A leucine on one strand of the target, the large ribosomal subunit protein bL21 from the Patescibacteria group, stood out at the binding site because the starting nanobody met it through both backbone and side chain. The structures and binding effects described here were all predicted, not measured, and may be mistaken.

Target sequence: MANTQAVIELSGHQHLVSKDDTFSVDQHLDLEVGKTFTTDQVLLVIEDDKATVGTPLVKGASVTLKVEELGKGKKIDISRFKAKSRYRRRKGHRQPQTKLTVTKISLK

Starting nanobody: EVQLQASGGGLVQAGGSLRLSCAASGSISEIISMAWYRQSPGKERELVAKSVYRRGFLADSVKGRFTISNDAAKNTVDLQMNSLKPEDTAVYYCNALVRNRYRSSNGVDDVWGQGTQVTVSS

Residues were numbered sequentially along each chain, not by an antibody scheme. In the nanobody's CDR3, N106 and V108 formed backbone hydrogen bonds with that leucine, target L16, and with target Q14, respectively. CDR2 covered target L44, I46, A51 and V53, while I32 of CDR1 lay against target V7 and L16. All mutations were in the nanobody, and each mutant was made from the running best and compared with it.

The first mutant combined I32L, F57M and L97F. I32 had packed against target V7 and L16, F57 against V53, and L97 had only grazed V7 and L44. The combination was computed to be unfavorable. L32 kept L16 but lost V7, M57 stayed on V53, and F97 reached L43 and L44. Reshaping these hydrophobic contacts may have cost more than it added, though no single mutation could be blamed.

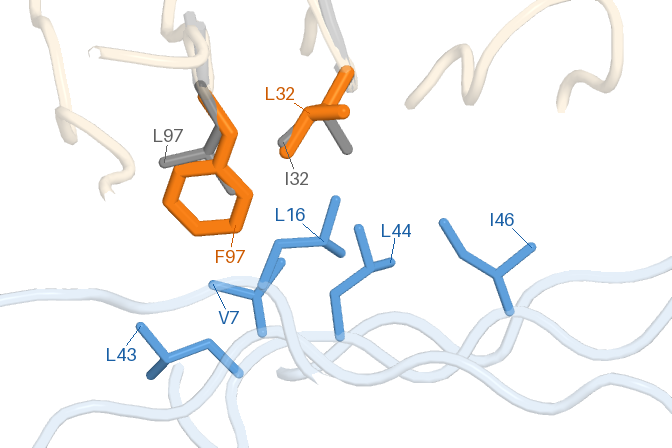
I32L and L97F near target V7, L16, L43, L44 and I46, with old side chains in gray, new ones in orange and target residues in blue. Dashes in these pictures mark polar contacts in a single prediction; only those that persist from model to model count as bonds in the text.

K50I replaced a CDR2 lysine that had rested on target V53. It was computed to be strongly unfavorable, and the mutant could not be placed on the target with confidence. Isoleucine would seem a natural partner for valine, but its short, branched side chain may have fitted less well than the long, flexible lysine.

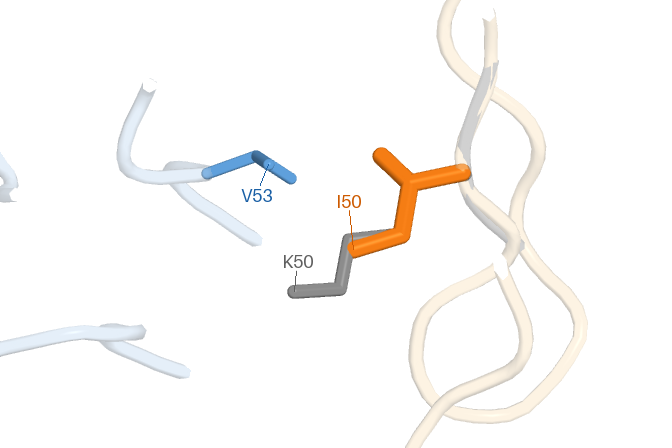
K50I beside target V53, with the mutant laid onto the earlier design's pose.

R55A, R103H and D110M came next. R55 had hydrogen-bonded to the backbone of target D49 and packed against target D49 and K50; R103 had brushed H13 and Q14, and D110 had brushed Q14. Together they were computed to be highly unfavorable. A55 only skimmed A51, H103 made no lasting contact, M110 grazed Q14 and L43, and nanobody I32 lost V7. Removing the arginine's hold on the D49 loop was a plausible cause, though it was not tested alone.

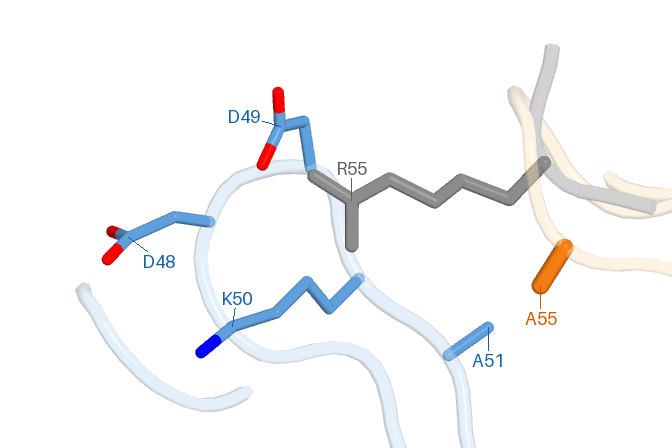
R55A with target D48, D49, K50 and A51.

I32Y put a tyrosine where isoleucine had met target V7 and L16. The effect was computed to be strongly unfavorable, and no reliable binding arrangement emerged. The hydroxyl may have been poorly suited to this nonpolar patch, but there were no dependable contacts to confirm it.

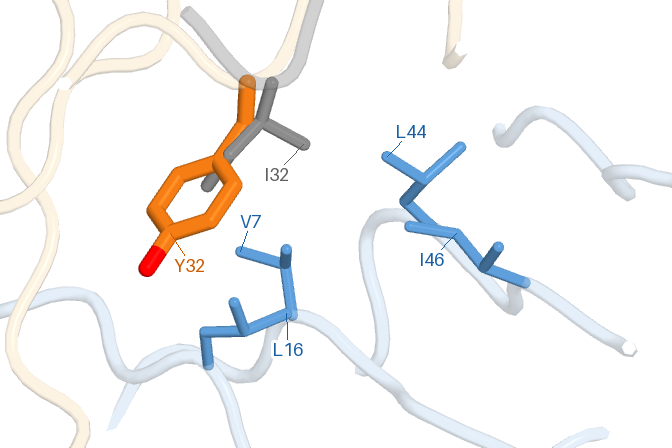
I32Y near target V7, L16, L44 and I46, with the mutant superimposed on the earlier design's pose.

R99I, R103K and N106Q all fell in CDR3. R99 had packed on target L16, and R103 had lightly touched H13 and Q14. N106 had paired backbones with L16, made further hydrogen bonds to the L16 backbone and to D21, and packed on F23. This mutant was computed to be very unfavorable. I99 still met L16 and K103 grazed H13. Q106 kept the backbone pairing and lay against L16, but lost the other hydrogen bonds and F23, suggesting that the extra methylene carried its amide out of position.

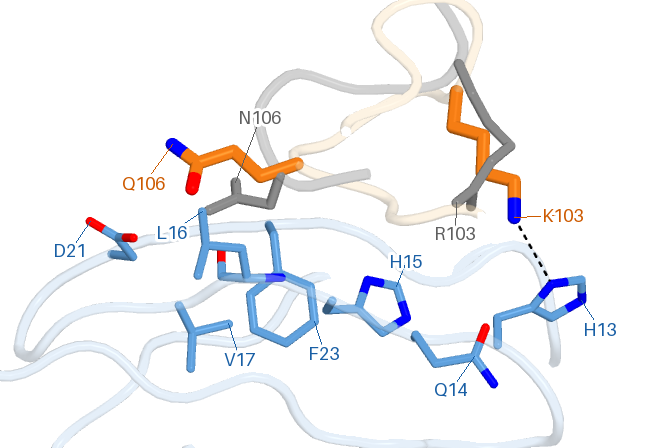
N106Q and R103K with target H13 through V17, D21 and F23.

Another mutant carried I32M, Y53F and N106V. I32 had contacted target V7 and L16, Y53 had contacted I46, and N106 had engaged L16, D21 and F23. The set was computed to be strongly unfavorable and gave no trustworthy pose. Valine cannot make the side-chain hydrogen bonds of asparagine, which may have mattered, but the other mutations could also have contributed.

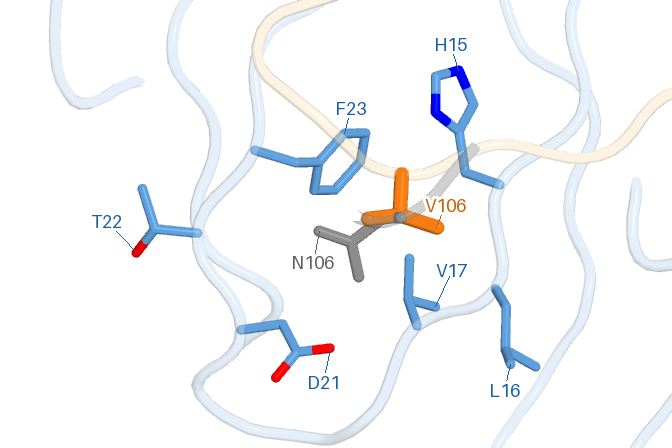
N106V near target L16, D21 and F23, with the mutant laid onto the earlier design's pose.

I32W placed a tryptophan at the position that had packed on target V7 and L16. It was computed to be about neutral, and the starting design remained the running best. W32 kept those contacts and extended to L44 and I46. Nanobody K50 moved from target V53 to L44, and R103 and S104 gained hydrogen bonds to target D26 and H15, while nanobody L47 lost T55 and V52 lost L44. Gains and losses apparently cancelled. Since tryptophan was tolerated, bulk alone did not explain the tyrosine result.

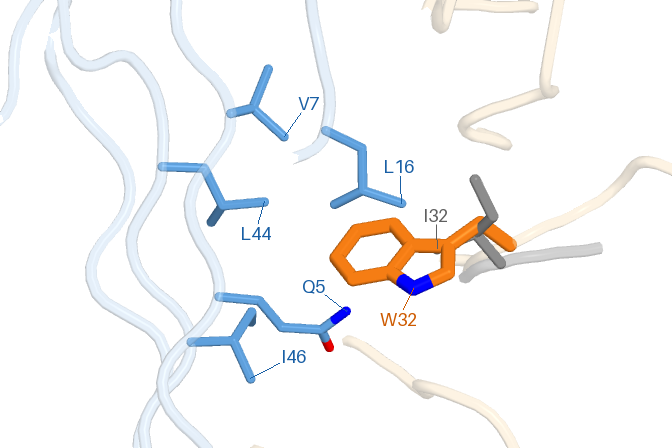
I32W with target Q5, V7, L16, L44 and I46, the old binder laid onto the new pose.

V108A trimmed the valine that had paired backbones with target Q14 and packed on Q14, H15 and L16. The mutation was computed to be favorable and was carried forward. A108 retained the backbone bond and packed only on Q14, and nanobody D110 gained a hydrogen bond to Q14. Packing was lost between nanobody I32, L47 and R99 and target V7, T55 and L16, respectively. The smaller side chain may have let CDR3 settle so that the new polar contact outweighed these losses.

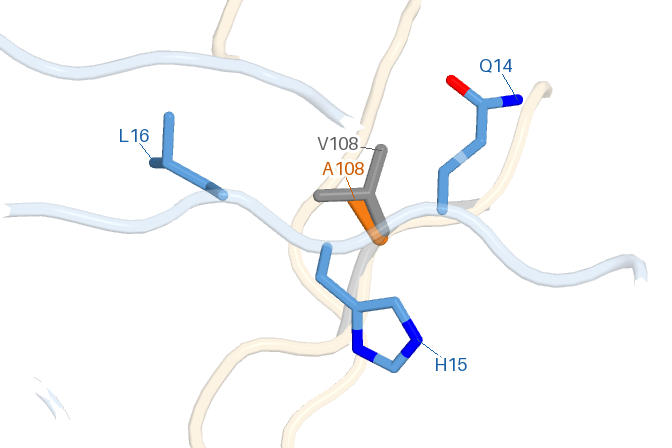
V108A with target Q14, H15 and L16.

Y53L, R55F and N106W were then introduced together. Y53 had rested on target I46 and R55 on D49, while N106 had held L16, D21 and F23. The result was computed to be heavily unfavorable. The nanobody adopted a different pose, with L53 on target V7 and Q14, F55 on V7 and L16, and W106 on L10 and Q41, with a backbone hydrogen bond to Q41. The new hydrophobic side chains found partners, but these apparently could not replace the original strand pairing at L16.

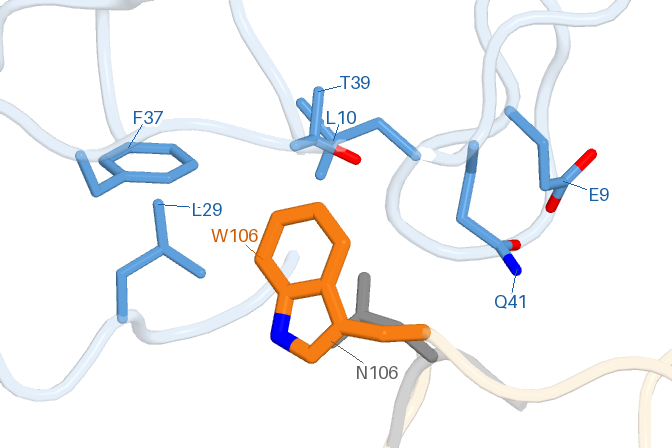
N106W near target L10, Q41 and their neighbors, with the old binder laid onto the new pose.

The next mutant contained Y53K, F57Y and G107A. Y53 had packed on target I46, F57 on V53 and T55, and G107 had skimmed Q14 and H15. Computed to be favorable, it became the running best. K53 still lay on I46, presumably through its aliphatic stem, and A107 brushed Q14. Y57 packed on A51 and V53 and hydrogen-bonded to the A51 backbone. A hydroxyl that anchored the ring without sacrificing V53 offered a likely explanation, although its effect was not isolated.

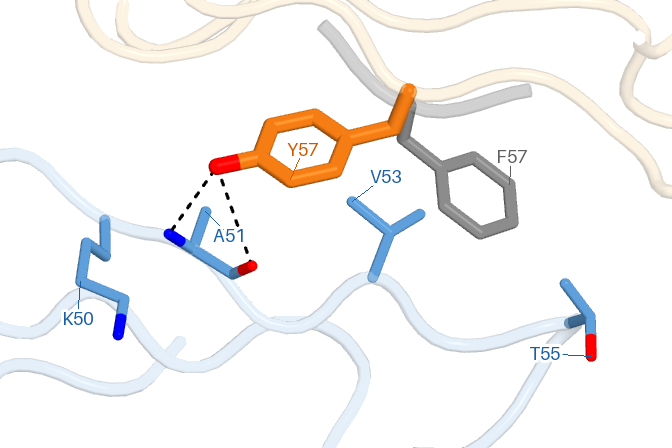
F57Y with target K50, A51, V53 and T55.

A108V restored valine in place of the alanine that had paired with and packed on target Q14. The reversal was computed to be unfavorable. V108 regained H15 and L16, and nanobody I32 regained V7, but the hydrogen bond from nanobody D110 to Q14 disappeared. This mirrored the earlier exchange and suggested that the bond was worth more than the extra packing in this background.

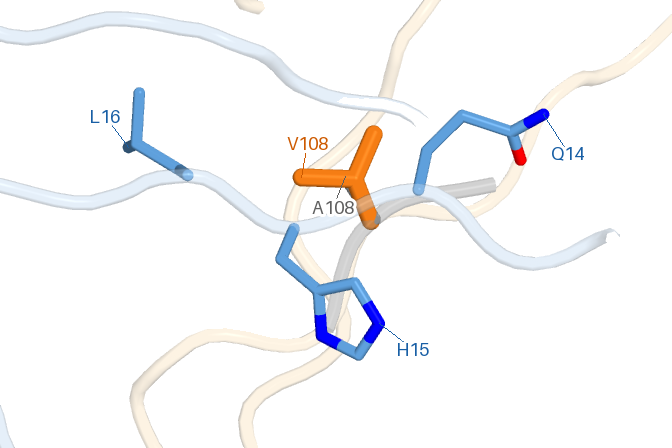
A108V with target Q14, H15 and L16.

K53Y, L97I and R103P altered residues that had packed on target I46, V7 and H13, respectively. They were computed to be strongly unfavorable, leaving the binding mode uncertain. Tyrosine had occupied position 53 in well-defined complexes, so suspicion fell more on the branched I97 or on P103, which could have constrained the CDR3 backbone.

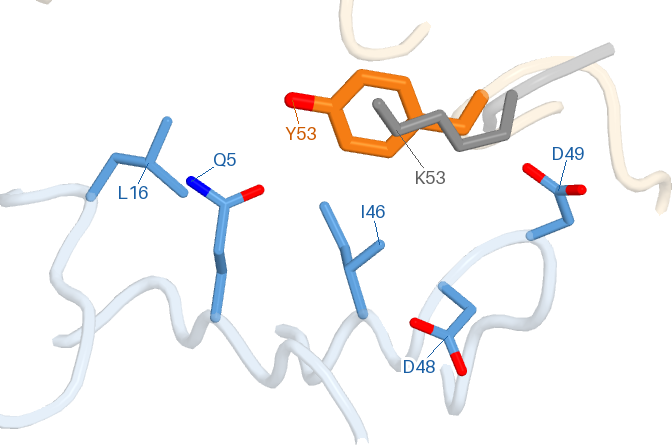
K53Y near target Q5, L16, I46, D48 and D49, with the mutant placed on the earlier design's pose.

L58P, L97F and A108V followed. L58 had made no persistent contact, L97 had packed on target V7, and A108 had paired with and packed on Q14. This combination was computed to be favorable, and all three mutations were retained. F97 spanned V7 and L43, V108 again covered Q14, H15 and L16, and P58 stayed clear of the target. Nanobody L47 regained T55, while D110 lost its bond to Q14. Because A108V alone had been unfavorable, the gain probably depended on the broader packing of F97, an indirect effect of P58, or both. L97F had also appeared in an unfavorable mutant, so its value may have depended on the accompanying residues.

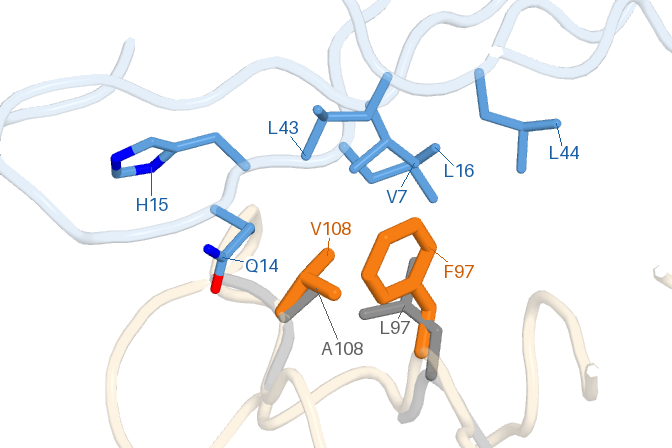
A108V and L97F with target V7, Q14, H15, L16, L43 and L44.

Y57R, N106T and D110A were applied to this new running best. Y57 had engaged target A51 and V53, N106 had engaged L16, D21 and F23, and D110 had grazed Q14. The mutant was computed to be very unfavorable. R57 had no stable contact, and A110 still grazed Q14. T106 kept the L16 backbone pairing and F23 and bonded to H15, but lost D21 and the additional bond to L16. Nanobody R55 lost its bond to D49 and its packing on target K50. New hydrogen bonds from nanobody Y37, K50 and K53 to target G54, A51 and Q5 apparently did not compensate.

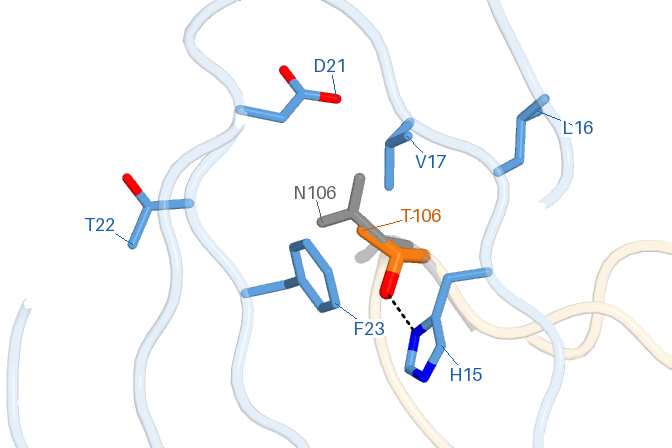
N106T with target H15, L16, V17, D21, T22 and F23.

Y57V, R99G and D110G shortened the side chains that had held target A51 and V53, packed on L16, and brushed Q14, respectively. Their joint effect was computed to be strongly unfavorable. V57 and G99 made no sustained contacts, and G110 remained marginal at Q14. Nanobody Y37 and K50 again bonded to the backbone of target G54 and A51, but V52 lost L44, and R55 lost its D49 bond and its contact with target K50. The similar rearrangement after both replacements of Y57 suggested that the ring helped seat CDR2, though the glycines may also have loosened CDR3.

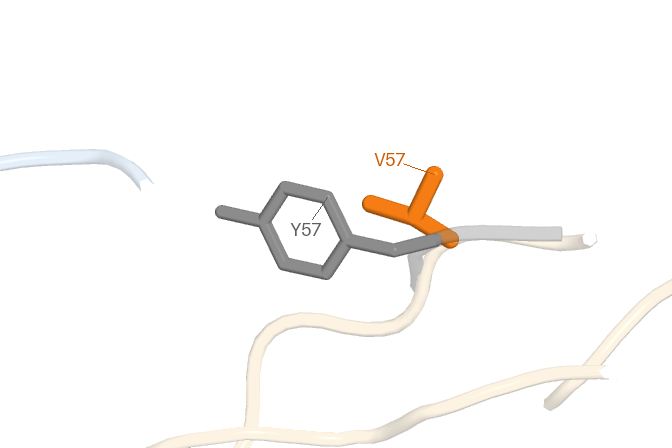
Y57V, with the old binder laid onto the new pose and no target residue close enough to be drawn.

V108N substituted a polar amide for the valine that had paired with target Q14 and packed on Q14, H15 and L16. On its own, it was computed to be highly unfavorable. The pose shifted and N108 made no consistent contact. Nanobody R55 lost a salt bridge to D49 and its packing on target K50, and R99 left L16. Since alanine and valine both preserved the strand pairing, the position appeared to need a small nonpolar residue.

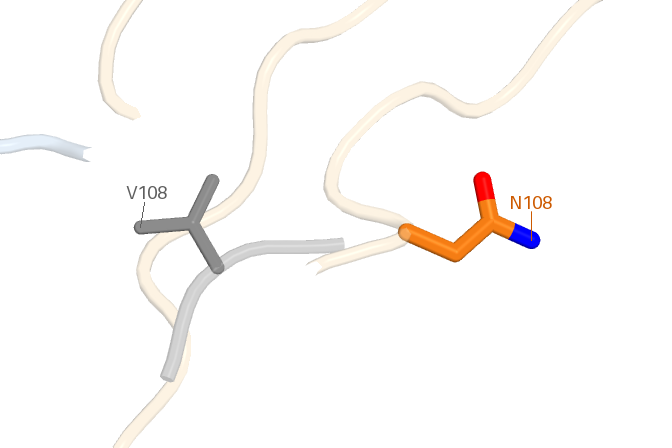
V108N, with the old binder laid onto the new pose and no target residue near enough to be shown.

D110E lengthened an acidic side chain that had only brushed target Q14. This was computed to be unfavorable. E110 touched Q14 just as lightly, and nanobody R99 lost its packing on L16. The effect may have been indirect, as the contacts of E110 itself did not explain it.

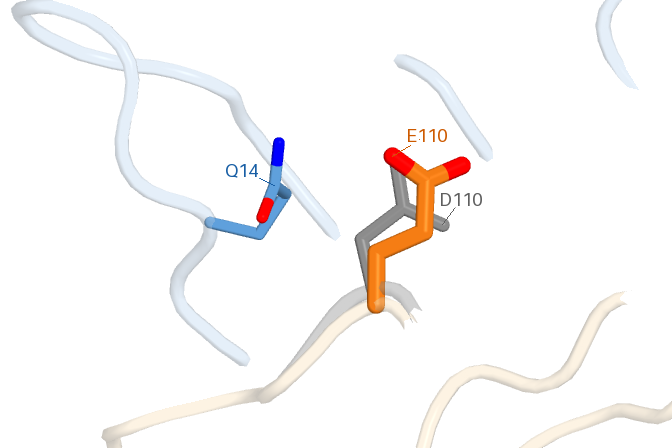
D110E beside target Q14.

The best design overall carried Y53K, F57Y, L58P, L97F and G107A, with position 108 back at valine. It was computed to be far more favorable than the start, and its interface was predicted with confidence.

Final nanobody: EVQLQASGGGLVQAGGSLRLSCAASGSISEIISMAWYRQSPGKERELVAKSVKRRGYPADSVKGRFTISNDAAKNTVDLQMNSLKPEDTAVYYCNAFVRNRYRSSNAVDDVWGQGTQVTVSS

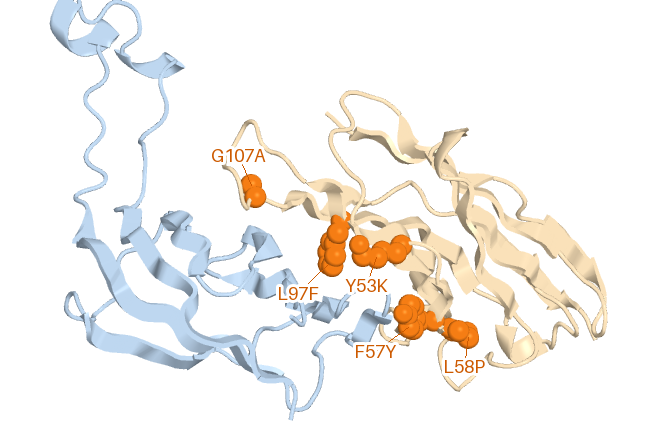
The final complex, with the target in pale blue, the nanobody in pale orange and side chains that differ from the start as orange spheres.

The predictions favored a binder that paired its CDR3 backbone with target Q14 and L16. Position 108 needed a small nonpolar side chain, alanine or valine depending on context. Asparagine suited position 106, where it bonded to target L16 and D21 and packed on F23; every mutant replacing it was strongly unfavorable, although each carried other mutations. Nanobody I32 and R99 covered L16, and F97 covered V7 and L43.

In CDR2, the predictions favored V52 and the stem of K53 on the hydrophobic patch around target I46, lysine at position 50 against target V53, arginine at 55 for the acidic D49 loop, and tyrosine at 57 to pack on V53 while bonding to the A51 backbone. They argued against asparagine at 108, isoleucine at 50, tyrosine at 32 and glutamate at 110, and against trading well-placed hydrogen bonds for hydrophobic bulk.